Designing a nanobody against a bacterial TNase-like domain

The target is a bacterial protein containing a TNase-like domain, and the chain shown may be only one domain of it.

Target sequence: MSYKYEYTNCKVKKIVDGDTIDIDIDLGFDCWLHNQRIRLAGIDTPESRTRNIDEKALGLAAKRRLKEVCKGTIKLVSHGRDKYGRILGTIFTPEGTDICFLLIEEGHAVEYHGGTKKIWA

The binder is a nanobody, or VHH, numbered sequentially along its chain rather than by an antibody scheme.

Starting binder sequence: QVQLQESGGGLVQAGGSLRLSCAASGSISSLLVVGWYRQAPGKLRELVAAIFRGGDTYYADSVKGRFTISRDNAKNTVYLQMNSLKAEDTAVYYCNARELRQRRLIAYWGQGTQVTVSS

Folding the sequences together gives this model.
């Protein structure tokens, strides 16, 4: 099920990495899911917590860029959970910008749909 | 295969300016990111500034407000304008680029250009 479940009022709590965030999700009816970890669907960014200093620098840049774009409220389209229990999701600005696609377009991320990860050397 | 050639380094007094150039042997518009790293003797290499394919820029806190990265796609060149230079900016500056080739990210490095800031 792709793009079936949309949540228009999500508050960003933490930028974990360039492709991973923690958010609070408004379910309506005064119900919220708090501190839900979202893995950004279809993308891979450099790891910001690696011992490889060249990859780490690019990972920190991607993380910083994601923080800049994710100020305030975002929309989540949930694609289910991954094998680690994170929500696999696409996120949008209130203006409708696909943040996952933006990161790819800007060069911070590459397409990734599972399998062999890209090497950020 | 992309080759990167730095130029514009040299000796400059504190408070002065230099402009580094990184000329690429191929189109830079398809590179994901082009950046400048620096390494002083006995220190770890650090990312100083980067310009991403979409035009976004990144600066280390130590150079923010003093350094400006830019690119000229027609000349396949990325520039680092360094203003208000300080002794601690003394280092070898390396141009670096990342390219996505099919299933791999490939890193390219220049040979480096020395920047020396005298007190």

The target's site has a helical part, formed by D54, A57, L58, A61, R64, R65 and I104 to E106, and a loop part, formed by G107 to E111 and K118 to W120. Every structure and binding effect here comes from calculation, and none from experiment. Each design makes replacements in the template, the best binder so far, and is compared with it.

Q: What happens with R to F at position 53 in CDR2 and L to Y at position 105 in CDR3?

A: The design underperforms badly in silico. In the template, R53 hydrogen-bonds to the target's backbone at I104 and E106, and L105 rests against the target's K118, I119 and W120. Phenylalanine has no side-chain donor, and tyrosine needs more room than leucine. Either could matter, but the design has no reliable pose to inspect.

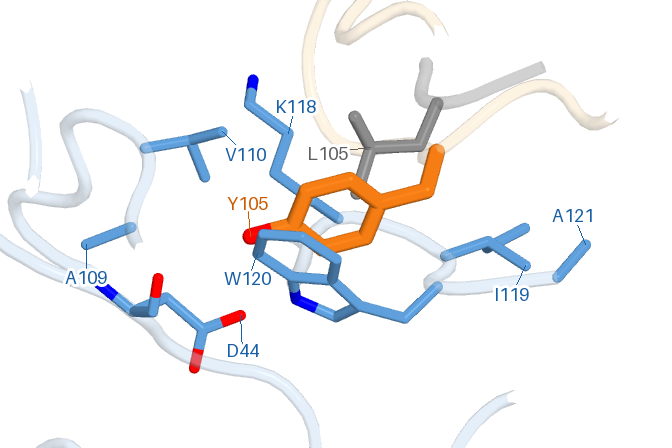
L to Y at 105, overlaid on the template's pose near the target's V110, K118, I119 and W120, with the old side chain gray, the new one orange and target residues blue. Throughout, dashed lines are the polar contacts of just the one model drawn; the text goes by what most predictions agree on, which may be fewer bonds.

Q: What about R to E at position 104 in CDR3?

A: This is predicted to be harmless, with no real gain either. The arginine has no stable contact with the target, and the glutamate only grazes the target's K118. The position probably lies too far outside the interface for its charge to count much. The template stays.

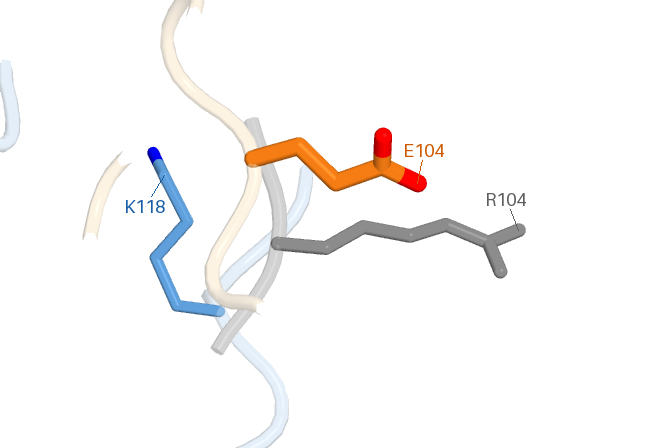
R to E at 104, with the target's K118.

Q: Suppose CDR2 takes R to L at position 53 and D to R at position 56?

A: Predicted binding is much weaker, and no trustworthy pose emerges. The binder's D56 hydrogen-bonds to the target's H108 but lies near the like-charged E68 and E106, so arginine looks reasonable on charge alone. However, it is long, and the target's R65 is also nearby. Leucine at 53 meanwhile removes a hydrogen-bond donor, so the cause remains open.

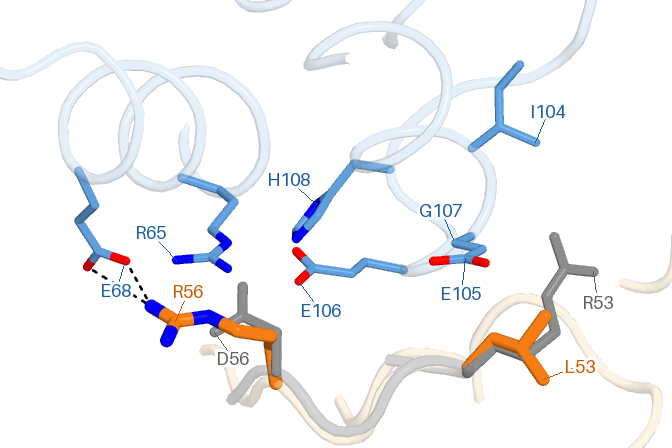
R to L at 53 and D to R at 56, with the target's R65, E68, I104, E106 and H108.

Q: How does L to E at position 105 fare alone?

A: It is computed to be unfavorable. Leucine lies against the target's K118, I119 and W120, whereas glutamate keeps only W120. A new hydrogen bond from the binder's Y37 to the target's D54 backbone does not make up the difference. The patch seems to prefer a nonpolar partner despite its lysine, whose long carbon chain is itself a packing surface.

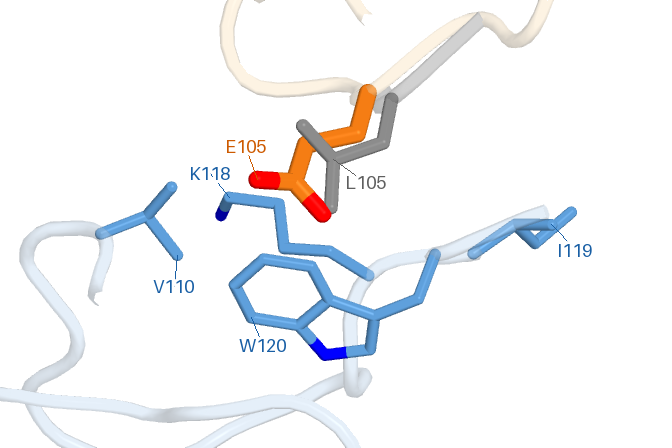
L to E at 105, with the target's V110, K118, I119 and W120.

Q: What follows from L to H at position 32 in CDR1 and R to E at position 103 in CDR3?

A: The pair is predicted to be very harmful. Histidine keeps leucine's contact with the target's G107 and adds V110, which the binder's L105 now also reaches. Position 103 goes from brushing the target's K118 to a backbone hydrogen bond with it. These gains do not explain the result, though a polar ring may be costly to bury at 32.

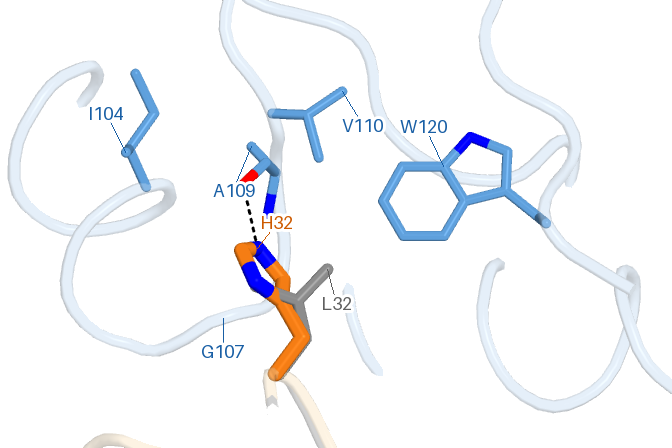
L to H at 32, with the target's G107, A109, V110 and W120.

Q: Take D to N at position 56 and R to K at position 98 in CDR3. What changes?

A: This design outperforms the template in silico. Asparagine keeps the hydrogen bond to the target's H108, adds one to E106 and lies against R65. Exchanging a carboxylate for an amide plausibly turns repulsion from E106 into a bond. Lysine at 98 keeps the target's L58 and trades A121 for W120. Neither replacement is tested alone, and both enter the template.

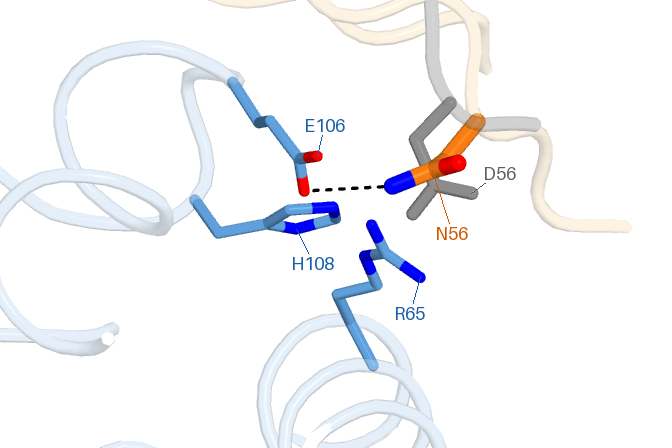
D to N at 56, with the target's R65, E106 and H108.

Q: What if we combine L to Y at position 32 with F to L at position 52 in CDR2?

A: The result is computed to be strongly unfavorable, with no dependable pose. The template's F52 lies on the target's L58, A61 and H108, and leucine may cover that surface less well. Tyrosine at 32 may be too bulky where leucine meets the target's G107.

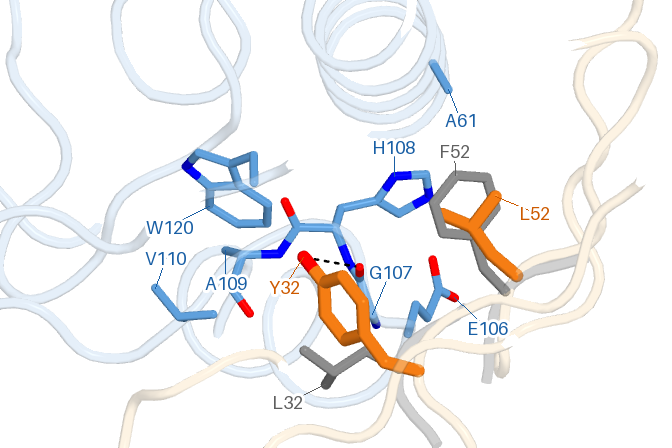
L to Y at 32 and F to L at 52, with the target's A61, G107, H108 and V110.

Q: How about R to G at position 103 together with R to E at position 104?

A: Predicted binding is stronger, and both replacements join the template. The contacts do not show why: position 103 keeps its backbone hydrogen bond to the target's K118, and 104 still makes no lasting contact. Less positive charge near that lysine may help, as may glycine's flexibility. The replacement at 104 was neutral on the earlier template, which hints at the glycine without isolating it.

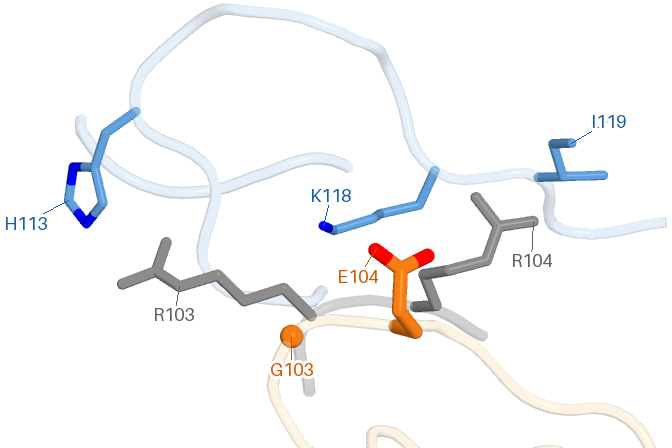
R to G at 103 and R to E at 104, with the target's H113, K118 and I119.

Q: What comes of F to H at position 52 and G to Y at position 103?

A: The design falls far short of the template in silico and cannot be placed with confidence. Histidine offers a smaller, more polar ring to the target's L58, A61 and H108. Tyrosine restricts the backbone where G103 bonds to the target's K118. Either might be responsible.

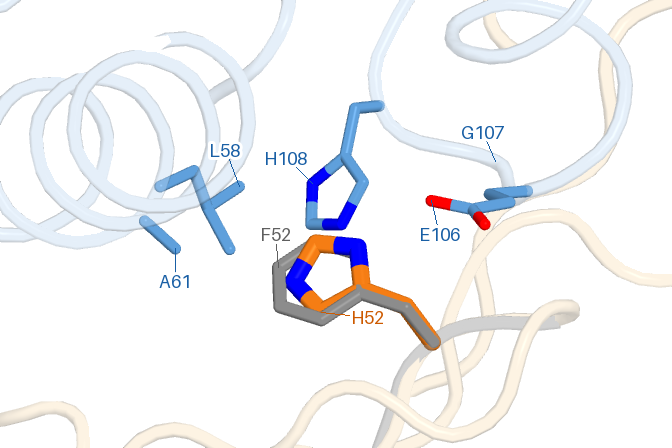
F to H at 52, overlaid on the template's pose, with the target's L58, A61 and H108.

Q: Consider N to S at position 56 and K to Y at position 98. How do they do?

A: Together they are predicted to be very harmful. Serine still bonds to the target's H108, and tyrosine keeps L58 and W120 while adding A121. Elsewhere the binder's Y37 gains a bond to the target's D54 backbone, but its L47 loses the target's L58 and its Y58 loses A57. Perhaps the bulky ring shifts the binder along the helix, although serine may contribute too.

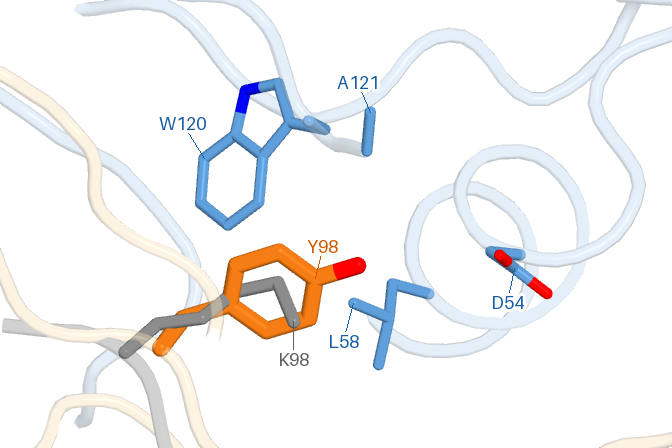
K to Y at 98, with the target's D54, L58, W120 and A121.

Q: And G to S at position 54 in CDR2, with L to D at position 105?

A: Predicted binding is far weaker, and the pose is uncertain. G54 bonds backbone to backbone with the target's E106, a close approach that a side chain could disturb. Aspartate puts a charge where leucine meets the target's K118 and W120, echoing the earlier glutamate, so the serine cannot be judged separately.

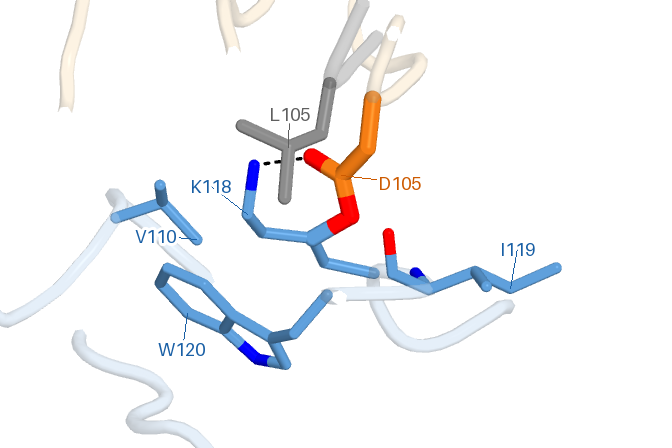
L to D at 105, with the target's V110, K118, I119 and W120.

Q: What does L to F at position 100 in CDR3 do?

A: It is computed to be favorable and is carried into the template. Leucine here touches only the target's V110, while phenylalanine spans V110 and K118. The broader ring probably covers more nonpolar surface, including the lysine's carbon chain. The gain comes even though the binder's L47 loses contact with the target's L58.

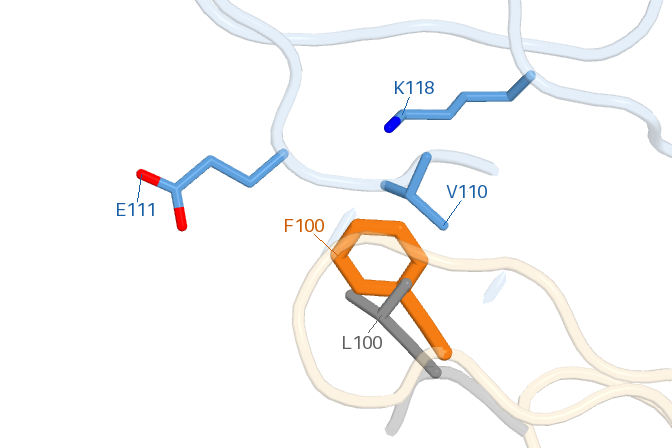
L to F at 100, with the target's V110, E111 and K118.

Q: Where do F to Y at position 52 and Y to V at position 58, both in CDR2, lead?

A: The design underperforms by a wide margin in silico. Tyrosine at 52 keeps the target's L58, A61 and H108 and adds G107, though its hydroxyl may be awkward to bury. The binder's Y58 rests on the target's A57, whereas the shorter valine only skims A61. The salt bridge from the binder's R45 to the target's D54 also disappears, suggesting a looser hold on that helix.

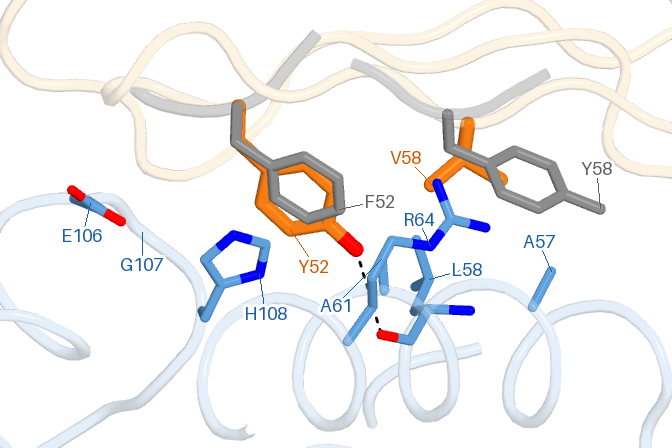
F to Y at 52 and Y to V at 58, with the target's A57, L58, A61, G107 and H108.

Q: What is the effect of L to V at position 32 and F to L at position 100?

A: Predicted binding is weaker. In this template L32 touches the target's G107, V110 and W120, and valine loses V110. Leucine at 100 gives up the target's K118 again. The binder's L47 and K98 regain the target's L58 and W120, respectively, but that apparently cannot offset the thinner packing on the loops.

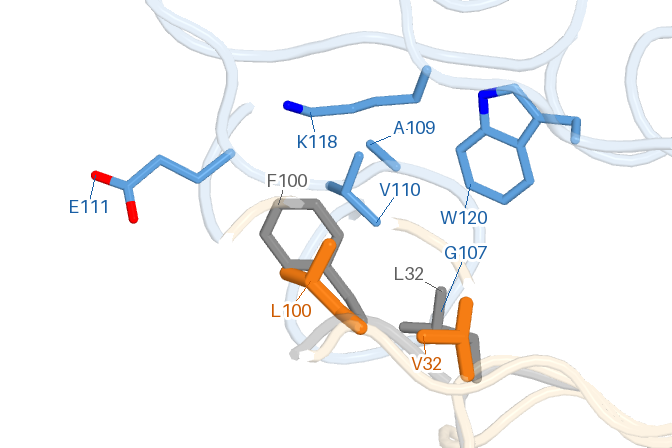
L to V at 32 and F to L at 100, with the target's G107, V110, K118 and W120.

Q: What about L to A at position 32 by itself?

A: This is computed to be highly unfavorable. Alanine keeps the target's G107 but reaches neither V110 nor W120. As the only replacement, it shows that the leucine side chain matters in the model, probably by filling the nonpolar space among those residues.

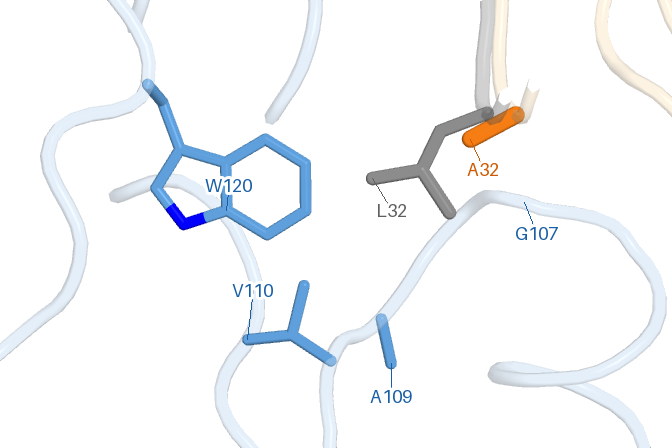
L to A at 32, with the target's G107, A109, V110 and W120.

Q: Suppose we pair L to K at position 32 with L to F at position 105?

A: The combination is predicted to be harmful. Lysine keeps the target's G107 and bonds to its backbone at I104 and A109, but loses V110 and W120. Phenylalanine adds the target's V110 and I119 to K118 and W120. The binder's E104 gains a salt bridge to the target's K118, and K98 reaches W120, yet R53 loses its bonds to the target's I104 and E105 backbone. Burying a charge and dislodging R53 may cost more than the new contacts repay.

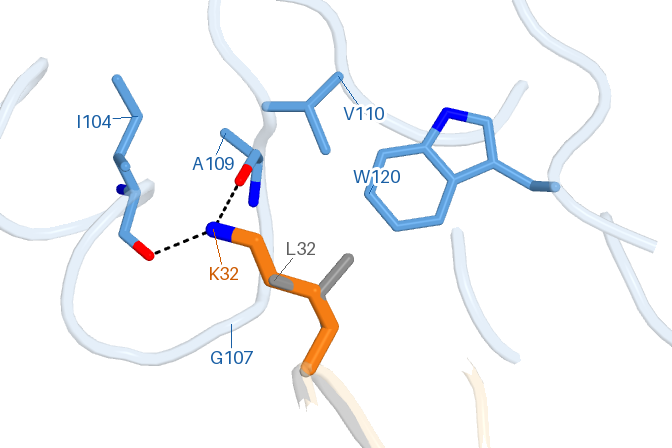
L to K at 32, with the target's I104, G107, A109, V110 and W120.

Q: How do F to L at position 100 and G to D at position 103 perform?

A: They underperform severely in silico, and the binder adopts a different pose. Position 100 leaves the target's V110 and K118 for A57, while 103 loses its backbone bond to K118 and finds no stable partner. Earlier designs hold the usual pose with leucine at 100, so suspicion falls on the aspartate or the combination.

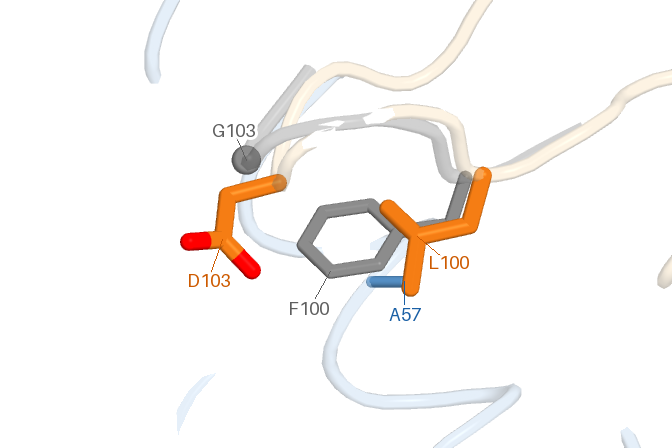
F to L at 100 and G to D at 103, with the template overlaid on the new pose and the target's A57.

Q: What happens in CDR2 with T to I at position 57 and Y to K at position 58?

A: Predicted binding is much weaker, with no convincing pose. T57 bonds to the target's R64 through its backbone, which isoleucine could in principle also do. Lysine replaces the ring lying on the target's A57 with a positive charge near R64, a plausible but unproven cause.

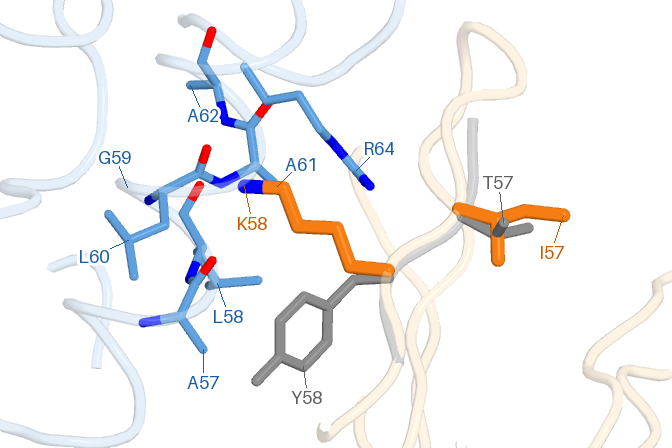
T to I at 57 and Y to K at 58, overlaid on the template's pose, with the target's A57, L60, A61 and R64.

Q: And Y to R at position 58 alone?

A: It is predicted to be very harmful, again without a reliable pose. The tyrosine's contact with the target's A57 looks modest, but valine, lysine and arginine here all appear in much poorer designs. A broad ring probably suits this alanine-rich helix face, and the target's R64 and R65 may also repel a positive charge.

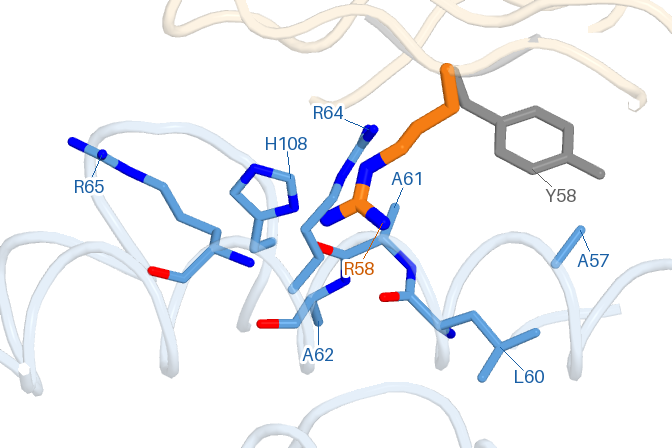
Y to R at 58, overlaid on the template's pose, with the target's A57, A61, R64 and R65.

The best design overall carries D to N at 56, R to K at 98, L to F at 100, R to G at 103 and R to E at 104. It far outperforms the starting binder in silico, and its interface is predicted with confidence.

Final binder sequence: QVQLQESGGGLVQAGGSLRLSCAASGSISSLLVVGWYRQAPGKLRELVAAIFRGGNTYYADSVKGRFTISRDNAKNTVYLQMNSLKAEDTAVYYCNAKEFRQGELIAYWGQGTQVTVSS

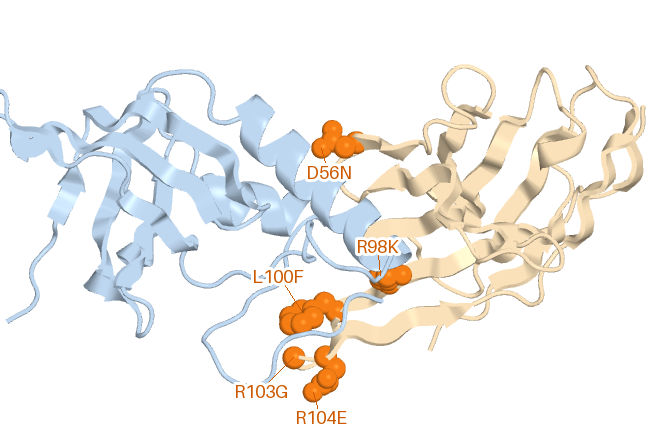
The final complex, with the target pale blue, the binder pale orange and side chains that differ from the start as orange spheres.

For this target, the predictions favor nonpolar cover on the loops: leucine at binder position 32 against the target's G107, V110 and W120, phenylalanine at 100 across V110 and K118, and leucine at 105 against K118 and W120. On the helical side they favor the binder's aromatic Y58, with F52 beside it and R45 paired with the target's D54.

Around the target's I104 to H108, the favored design supplies hydrogen bonds from R53, the G54 backbone and a neutral N56. It also has lysine at 98 and glycine at 103, though these preferences, like those at 52, 53, 54 and 56, rest on paired replacements. Position 104 appears tolerant. The predictions argue against shrinking position 32 or making it polar, placing an acid at 105, or placing a positive charge at 58.